Side-chain changes in a minibinder against a BlaI/MecI/CopY family regulator

The starting design was a minibinder of 72 residues, modelled as three helices lying against a largely helical surface of its target, a BlaI/MecI/CopY family transcriptional regulator. The structures here were predicted, and every binding outcome was inferred from them without any measurement.

Target sequence: MEQQYAVASSRELRQQRKAAMLLELHEKITEMLVDISPKLTLDEVMIRQIIYIHDAKNIETDINSFPSFIDLNKTSINRKLNKLVELDYIKRTKKGRKYIYNTSDSVLRTEHKNEEGTDIVDPIFDQIVDMIDTLIRE

Starting binder sequence: SEQEKAERTAKFVKEGFDKRADDLRNAGEGSRKDAMVELLQEFFFYLTLLLKYGFYDQAIQAAKDFADAYRS

Predicted starting complex, target first:
């Protein structure tokens, strides 16, 4: 596990810190998305966003549209698509021998407030932006 | 090549991210929270890909753009 310690230049150390901070930022965002999208896993969020981008560009989405974006097999992707259809986040239409997927007209059902009615979204953004400010100063 | 595919994929997702950032900048008071959540989800997706491919300079720029959109 432990390697010989390398003497890192000031530039190399700065780059290593920035990479570590980016990973920490990504981990924080991951945690927060679970808080505001309690019905969806992160893979399901990504699958929905893939469909959204295709819709925005007028590109048809089928089961073969996902491998370039996400490392899941077709069985796993199908299971997540079925859940997204059940929750009405996407629509499924049969076109010949295959299914086409589109974003549903329904508003995304995310939690903006806790049980007490307190906004949970602004504090999340404030924390993320504070981390970004620290990253940019480095 | 795998590198070229990664670059095309990142560019494709960047367009979605840029659109969501623009949506937030143009959101009215009643739609701001929804636009914020949509941007966060797209930023997560974009950042996930950028870090997977090692595109760290682009990740820093995406983070800057995210913060700028929120503050607008």
């Amino acid at each position: 596990m432990e390697q010989q310690y390398a003497v890192a230049s000031s530039r190399e150390l700065r780059q290593q810190r920035k990479a570590a901070m980016l990973l920490e930022l990504h981990e924080k965002i991951t945690e927060m998305l679970v808080d505001i999208s309690p019905k969806l896993t992160l893979d399901e969020v990504m699958i929905r966003q893939i469909i959204y981008i295709h819709d925005a560009k007028n590109i048809e989405t089928d089961i073969n549209s996902f491998p370039s974006f996400i490392d899941l097999n077709k069985t796993s992707i199908n299971r997540k698509l079925n859940k997204l259809v059940e929750l009405d986040y996407i629509k499924r239409t049969k076109k010949g021998r295959k299914y086409i997927y589109n974003t549903s007209d329904s508003v995304l059902r995310t939690e903006h407030k806790n049980e007490e009615g307190t906004d949970i979204v602004d504090p999340i953004f404030d924390q993320i932006v504070d981390m970004i400010d620290t990253l940019i100063r480095e | 090549s795998e590198q070229e595919k990664a670059e095309r994929t990142a560019k494709f997702v960047k367009e979605g991210f840029d659109k969501r950032a623009d949506d937030l900048r143009n959101a009215g008071e009643g739609s701001r929270k929804d636009a914020m959540v949509e941007l966060l989800q797209e930023f997560f997706f974009y950042l996930t890909l950028l870090l997977k491919y090692g595109f760290y300079d682009q990740a820093i720029q995406a983070a800057k753009d995210f913060a700028d959109a929120y503050r607008s």

The binder's second helix ran through the middle of the interface. It set Leu40, Phe44 and Phe45 against a hydrophobic stretch of the target that included Ile29, Leu33 and Met46, while its Glu38, Gln41 and Thr48 made polar contacts. On one side, the first helix laid Phe12 and Val13 on the target's Ile53 and Phe69. On the other, the third helix brought Phe66 and Tyr70 against the target's Phe125 and Val129.

1. The first variant, Phe12→Glu/Tyr56→Met, was predicted to destabilize the complex relative to the starting design. In the first helix, Phe12 had nestled among the target's Ile53, His54, Lys57, Ile59 and Phe69, whereas glutamate kept only Lys57. In the third helix, Met56 met target Ala19 in place of Leu22. Losing the ring's hydrophobic cover was a plausible cause, although the changes were not tested apart.

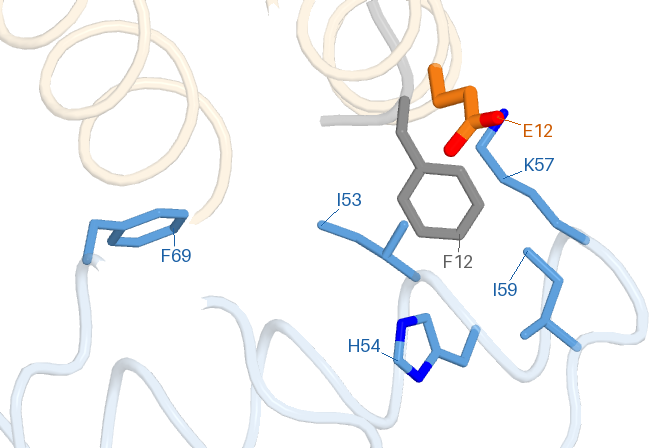
Phe12→Glu, with the old side chain gray, the new one orange, and target Ile53, His54, Lys57, Ile59 and Phe69 blue. Here and below, any dashes link polar atoms that lie close in one sampled model; some don't hold up in repeat predictions, and the text doesn't count them.

2. Arg20→Ala, also in the first helix, was computed to be unfavorable. The arginine had rested on target Tyr52, close to the like charge of target Arg48. Alanine removed that possible repulsion but made no lasting contact, and the binder's Phe12 and Val13 slipped off target Phe69. The long side chain's packing may have outweighed the cost of its charge.

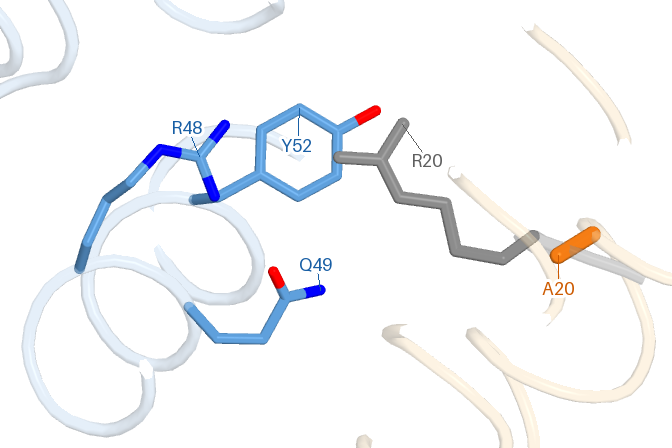
Arg20→Ala beside target Arg48, Gln49 and Tyr52.

3. With Phe45→Leu in the central helix, predicted affinity increased. Leucine kept the ring's contacts with target Met46, Gln49, Ile50 and Phe69, giving up Ile53. Target Gln49 now hydrogen-bonded to the binder's Glu38 and Gln41 instead of Glu42, suggesting that a less bulky side chain let its neighbors settle better. This became the best design so far, and Leu45 was carried forward.

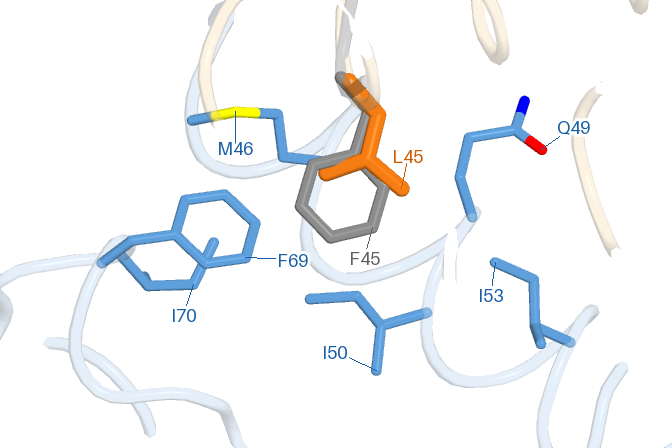
Phe45→Leu among target Met46, Gln49, Ile50, Ile53 and Phe69.

4. Shortening the same side chain with Leu45→Val left predicted affinity about level. Valine still reached target Met46 and Gln49 but not Ile50 or Phe69, while the binder's Tyr53 gained a hydrogen bond to the backbone of target Ser68. Either aliphatic residue seemed to suit the site, and leucine stayed.

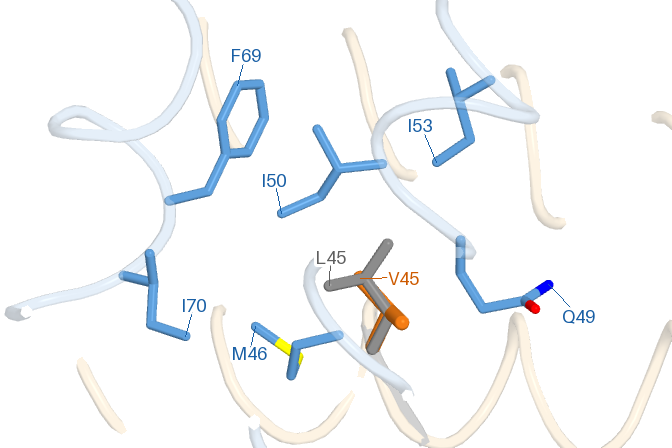
Leu45→Val with target Met46, Gln49, Ile50 and Phe69.

5. Met36→Glu/Ala63→Ile brought a predicted loss. The central helix's Met36 had lain against target Val121 and Phe125, and glutamate held only Phe125. In the third helix, Ile63 added target Leu22, Leu25 and Leu135 to alanine's contact with Ile132. A charge on a hydrophobic patch could have been responsible, as could crowding by the isoleucine, so the added contacts were no guarantee of a better fit.

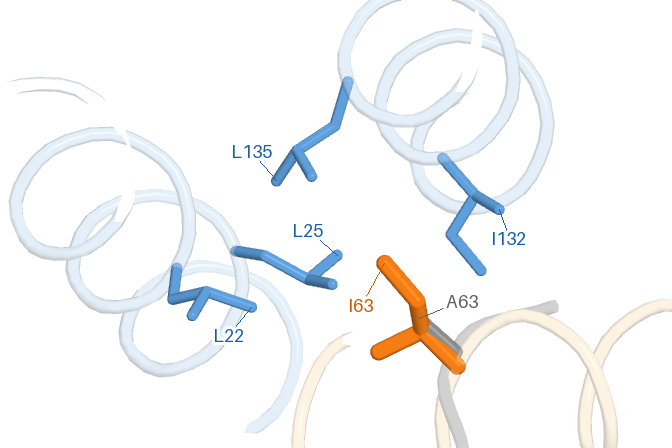
Ala63→Ile amid target Leu22, Leu25, Ile132 and Leu135.

6. Gln41→Glu, midway along the central helix, was predicted to be harmless. Like glutamine, glutamate hydrogen-bonded to target Ser37 and lay against Val45 and Gln49. It also formed a salt bridge with target Arg48, but the binder's Glu38 lost its own bridge to that residue. The arginine had apparently just changed partners, and Gln41 was retained.

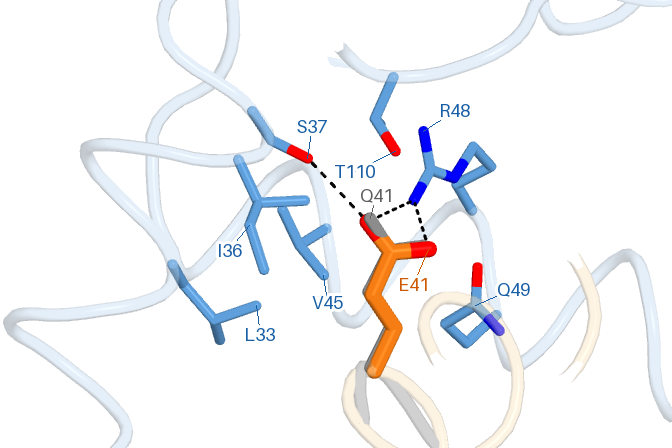
Gln41→Glu near target Ser37, Val45, Arg48 and Gln49.

7. The central-helix pair Glu38→Leu/Phe43→Val was predicted to be harmful. Glu38 had made a salt bridge with target Arg48 and a hydrogen bond with Gln49. Leucine could make neither and leaned on target Leu108, while Val43 kept phenylalanine's contact with target Ile29. The lost polar bonds were the likelier explanation, though this variant could not separate the two changes.

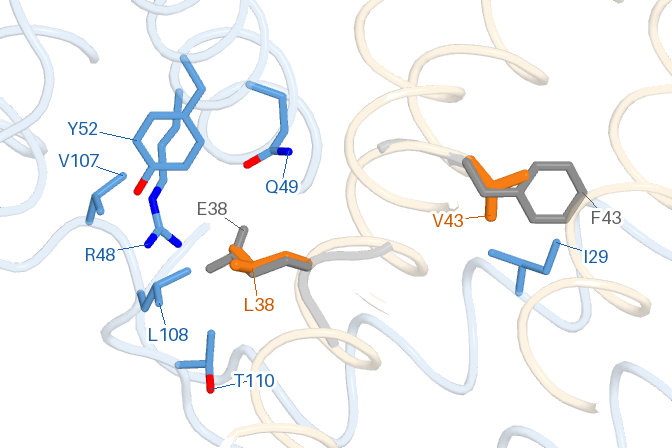
Glu38→Leu/Phe43→Val with target Ile29, Arg48, Gln49 and Leu108.

8. Predicted affinity decreased with Thr48→Val, farther along the central helix. Threonine had hydrogen-bonded to target His26 and sat against Met46, and valine only grazed them. Because valine has nearly the same shape, with a methyl in place of the hydroxyl, the comparison pointed to the hydrogen bond as the useful feature.

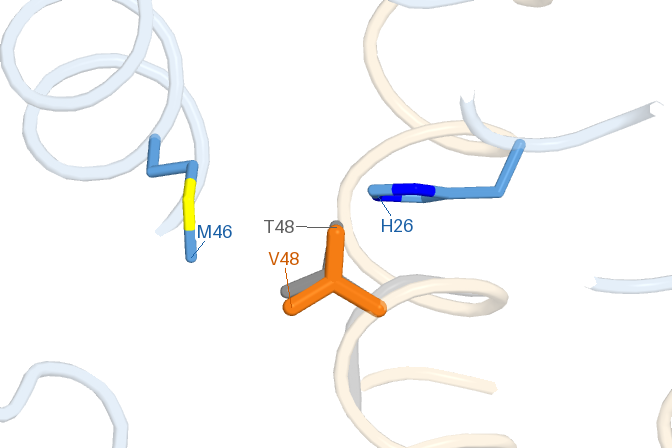
Thr48→Val beside target His26 and Met46.

9. Leu51→Asp, near the end of the central helix, was computed to be neutral. Leucine had touched target Leu22, Leu23 and His26, whereas aspartate found no stable partner. Trading that packing for a charge would ordinarily be expected to cost something, and the contacts did not explain why it did not. The change was not kept.

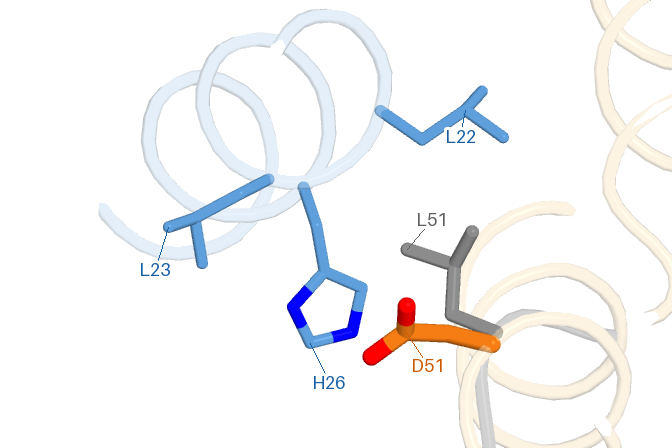
Leu51→Asp with target Leu22, Leu23 and His26.

10. Leu47→Ile made no appreciable difference to predicted affinity. From the central helix, leucine had pressed against target Leu25 and His26, while isoleucine, which branches closer to the backbone, merely brushed Leu22, His26 and Ile29. A close fit at this position appeared dispensable, and Leu47 remained.

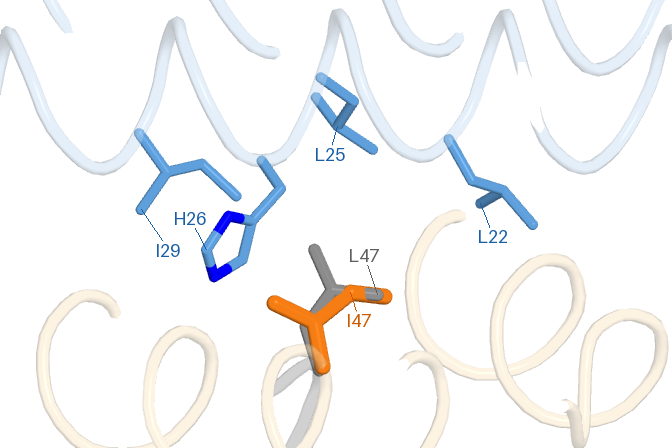
Leu47→Ile facing target Leu22, Leu25, His26 and Ile29.

11. Lys19→Ile/Phe44→Met was predicted neither to stabilize nor to destabilize the complex. Position 19, in the first helix, only skimmed target Tyr52 with either side chain. In the central helix, methionine preserved the ring's contacts with target His26, Ile29, Leu33 and Leu42 but missed Met46. A flexible hydrophobic chain seemed able to fill much of the same space. Neither change was adopted.

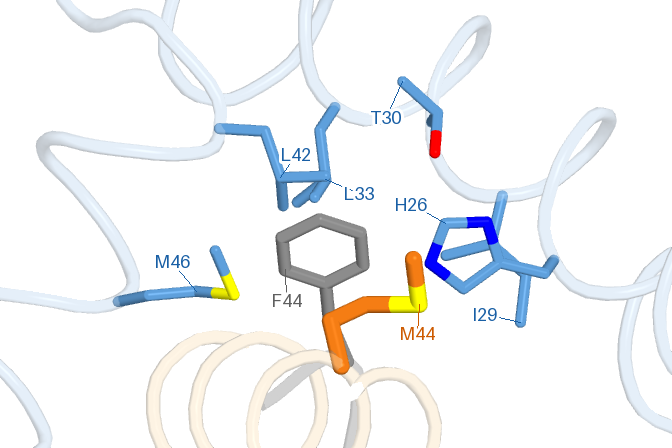
Phe44→Met among target His26, Ile29, Leu33, Leu42 and Met46.

12. Phe44→Met/Lys64→Arg gave neither a predicted gain nor a loss. This time Met44 lost target Leu33 as well as Met46. In the third helix, Arg64 exchanged lysine's packing against target Ile136 for a hydrogen bond to the backbone of Arg137. The result again suggested that position 44 did not require a ring, and the best design so far stood.

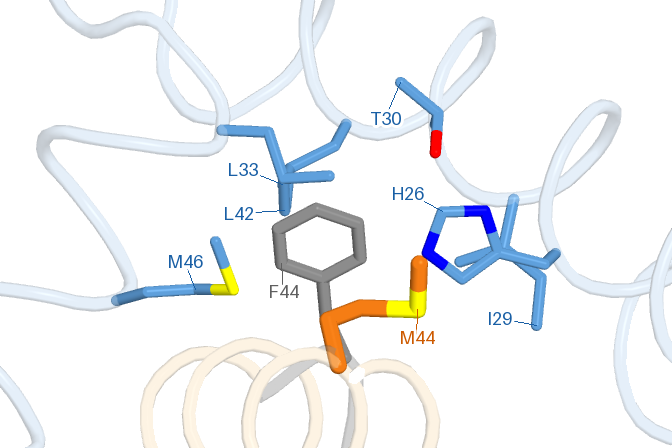
Phe44→Met with target His26, Ile29, Thr30, Leu33, Leu42 and Met46.

13. Ala21→Leu/Glu42→Met was predicted to stabilize the complex. Position 21, in the first helix, had no persistent target contact before or after. In the central helix, Glu42 had touched only target Ile53, while methionine spread across Gln49, Tyr52 and Ile53. An uncharged chain plausibly suited that partly hydrophobic surface, although Leu21 might have contributed within the binder. Both changes joined Leu45 in the best design so far.

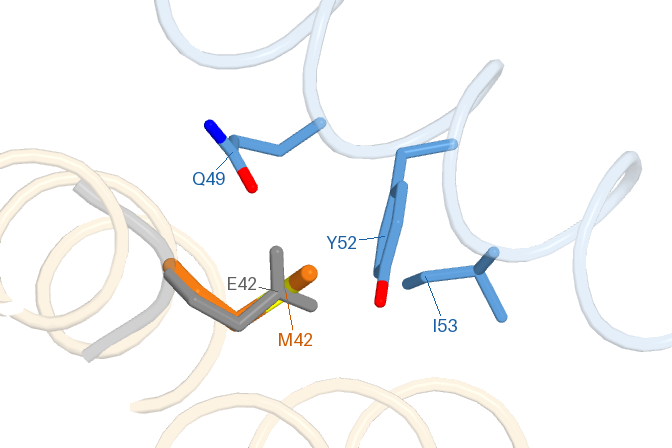
Glu42→Met against target Gln49, Tyr52 and Ile53.

14. On that new background, Tyr56→Val/Lys64→Ser was predicted to be harmless. Tyr56 had covered target Ala19 and Leu22, and Lys64 had lain along target Ile136. The shorter replacements made only glancing contact, while the binder's Ile60 picked up target Leu135. These third-helix positions seemed to bear little of the load, and the changes were left behind.

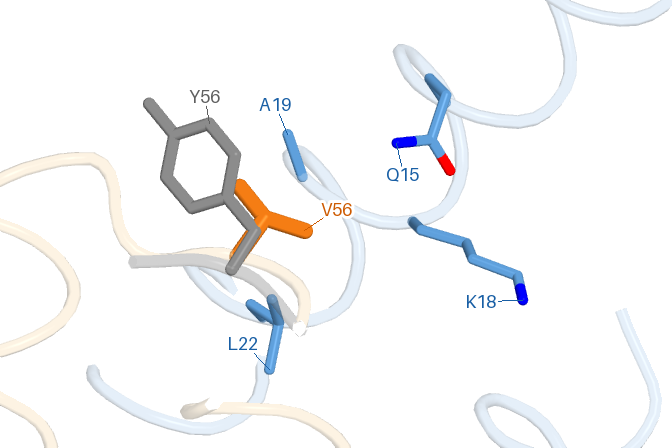
Tyr56→Val near target Gln15, Lys18, Ala19 and Leu22.

15. Predicted affinity held steady with Lys33→Ala/Phe43→Met, both in the central helix. Alanine kept contact with target His112 but gave up Val121 and the salt bridges to Asp119 and Asp122. Met43 still met target Ile29. A new bridge from the binder's Asp68 to target Arg137 may have compensated, or the original bridges may have been worth little. Neither change was carried forward.

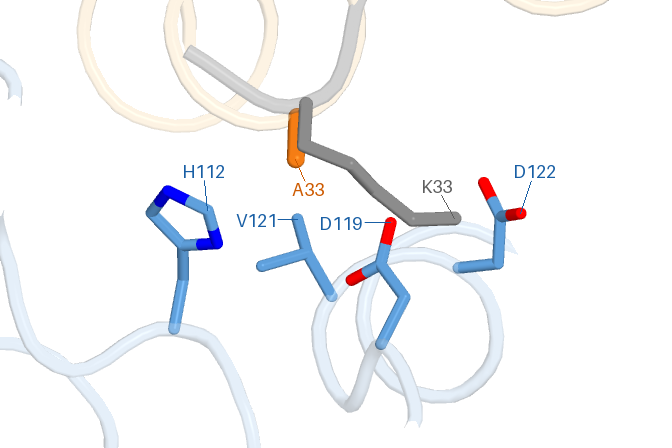
Lys33→Ala with target His112, Asp119, Val121 and Asp122.

16. Ile60→Thr, in the third helix, was computed to be neither favorable nor unfavorable. Isoleucine had rested on target Lys18 and Leu22, and threonine touched Leu135 instead. The site appeared to accept a smaller, more polar residue without benefiting from it, so Ile60 stayed.

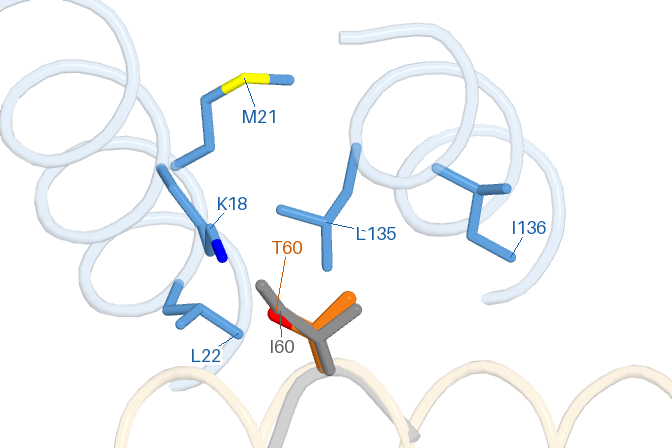
Ile60→Thr near target Lys18, Leu22 and Leu135.

17. Ala67→Asn, later in the third helix, left predicted affinity essentially unchanged. Asparagine retained alanine's contacts with target Val129 and Ile132 and added hydrogen bonds to Asp133 and the backbone of Val129. Those bonds may only have repaid the cost of taking an amide out of water. Alanine was retained.

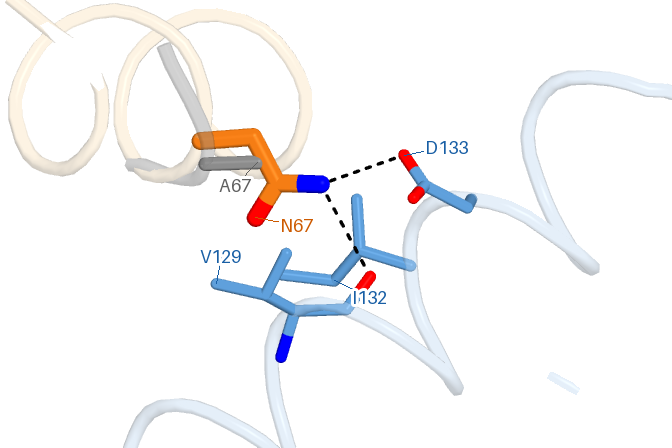
Ala67→Asn beside target Val129, Ile132 and Asp133.

18. Phe43→Ile/Lys64→Gln was computed to be neutral. In the central helix, isoleucine scarcely reached target Ile29, where the ring had rested, and the binder's Leu40 and Leu47 lost some packing. Gln64 took over lysine's contact with target Ile136. Both positions again looked tolerant, and the best design so far was unchanged.

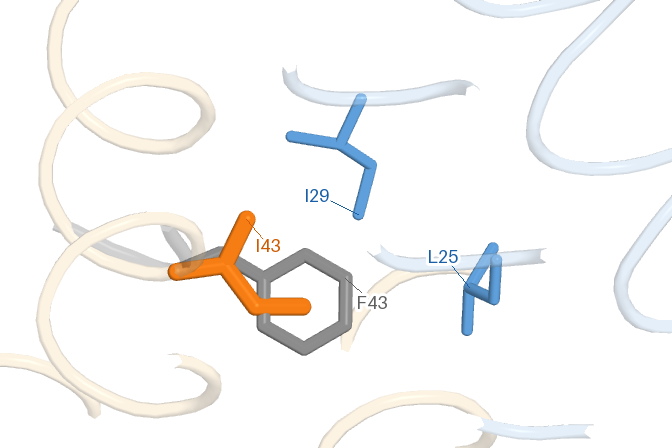
Phe43→Ile with target Leu25 and Ile29.

The best design overall was variant 13, which carried Ala21→Leu/Glu42→Met/Phe45→Leu. It showed a large predicted gain over the start, and its interface was modelled with confidence.

Final binder sequence: SEQEKAERTAKFVKEGFDKRLDDLRNAGEGSRKDAMVELLQMFFLYLTLLLKYGFYDQAIQAAKDFADAYRS

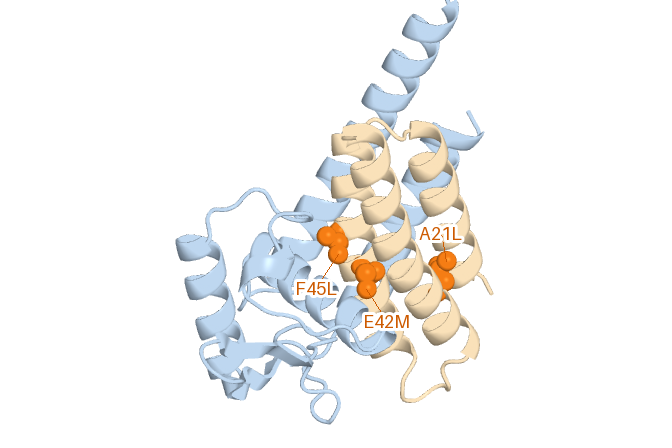
The final complex, with the target pale blue, the binder pale orange and the side chains that differ from the start as orange spheres.

Against this target, the predictions favored a central helix with well-fitted hydrophobic side chains. Binder position 45 did better with leucine than with phenylalanine beside target Met46 and Gln49, and valine served about as well. Methionine at 42, facing target Tyr52 and Ile53, was favored together with leucine at 21, while position 44 accepted phenylalanine or methionine. The binder's Leu40, Phe66 and Tyr70 covered the patch around target Phe125, though they were never varied.

Around that core, the predictions favored a hydroxyl at binder position 48 for target His26, and arginine over alanine at 20 beside target Tyr52. Less certainly, because the evidence came from paired changes, they favored a large hydrophobic residue at 12, an acid at 38 for target Arg48, and methionine at 36 with a small residue at 63. Positions 33, 47, 51, 56, 60, 64 and 67 tolerated the substitutions tried. The predictions argued against putting glutamate on the hydrophobic patches under positions 12 and 36, and against replacing the polar partners of target His26 and Arg48 with nonpolar side chains.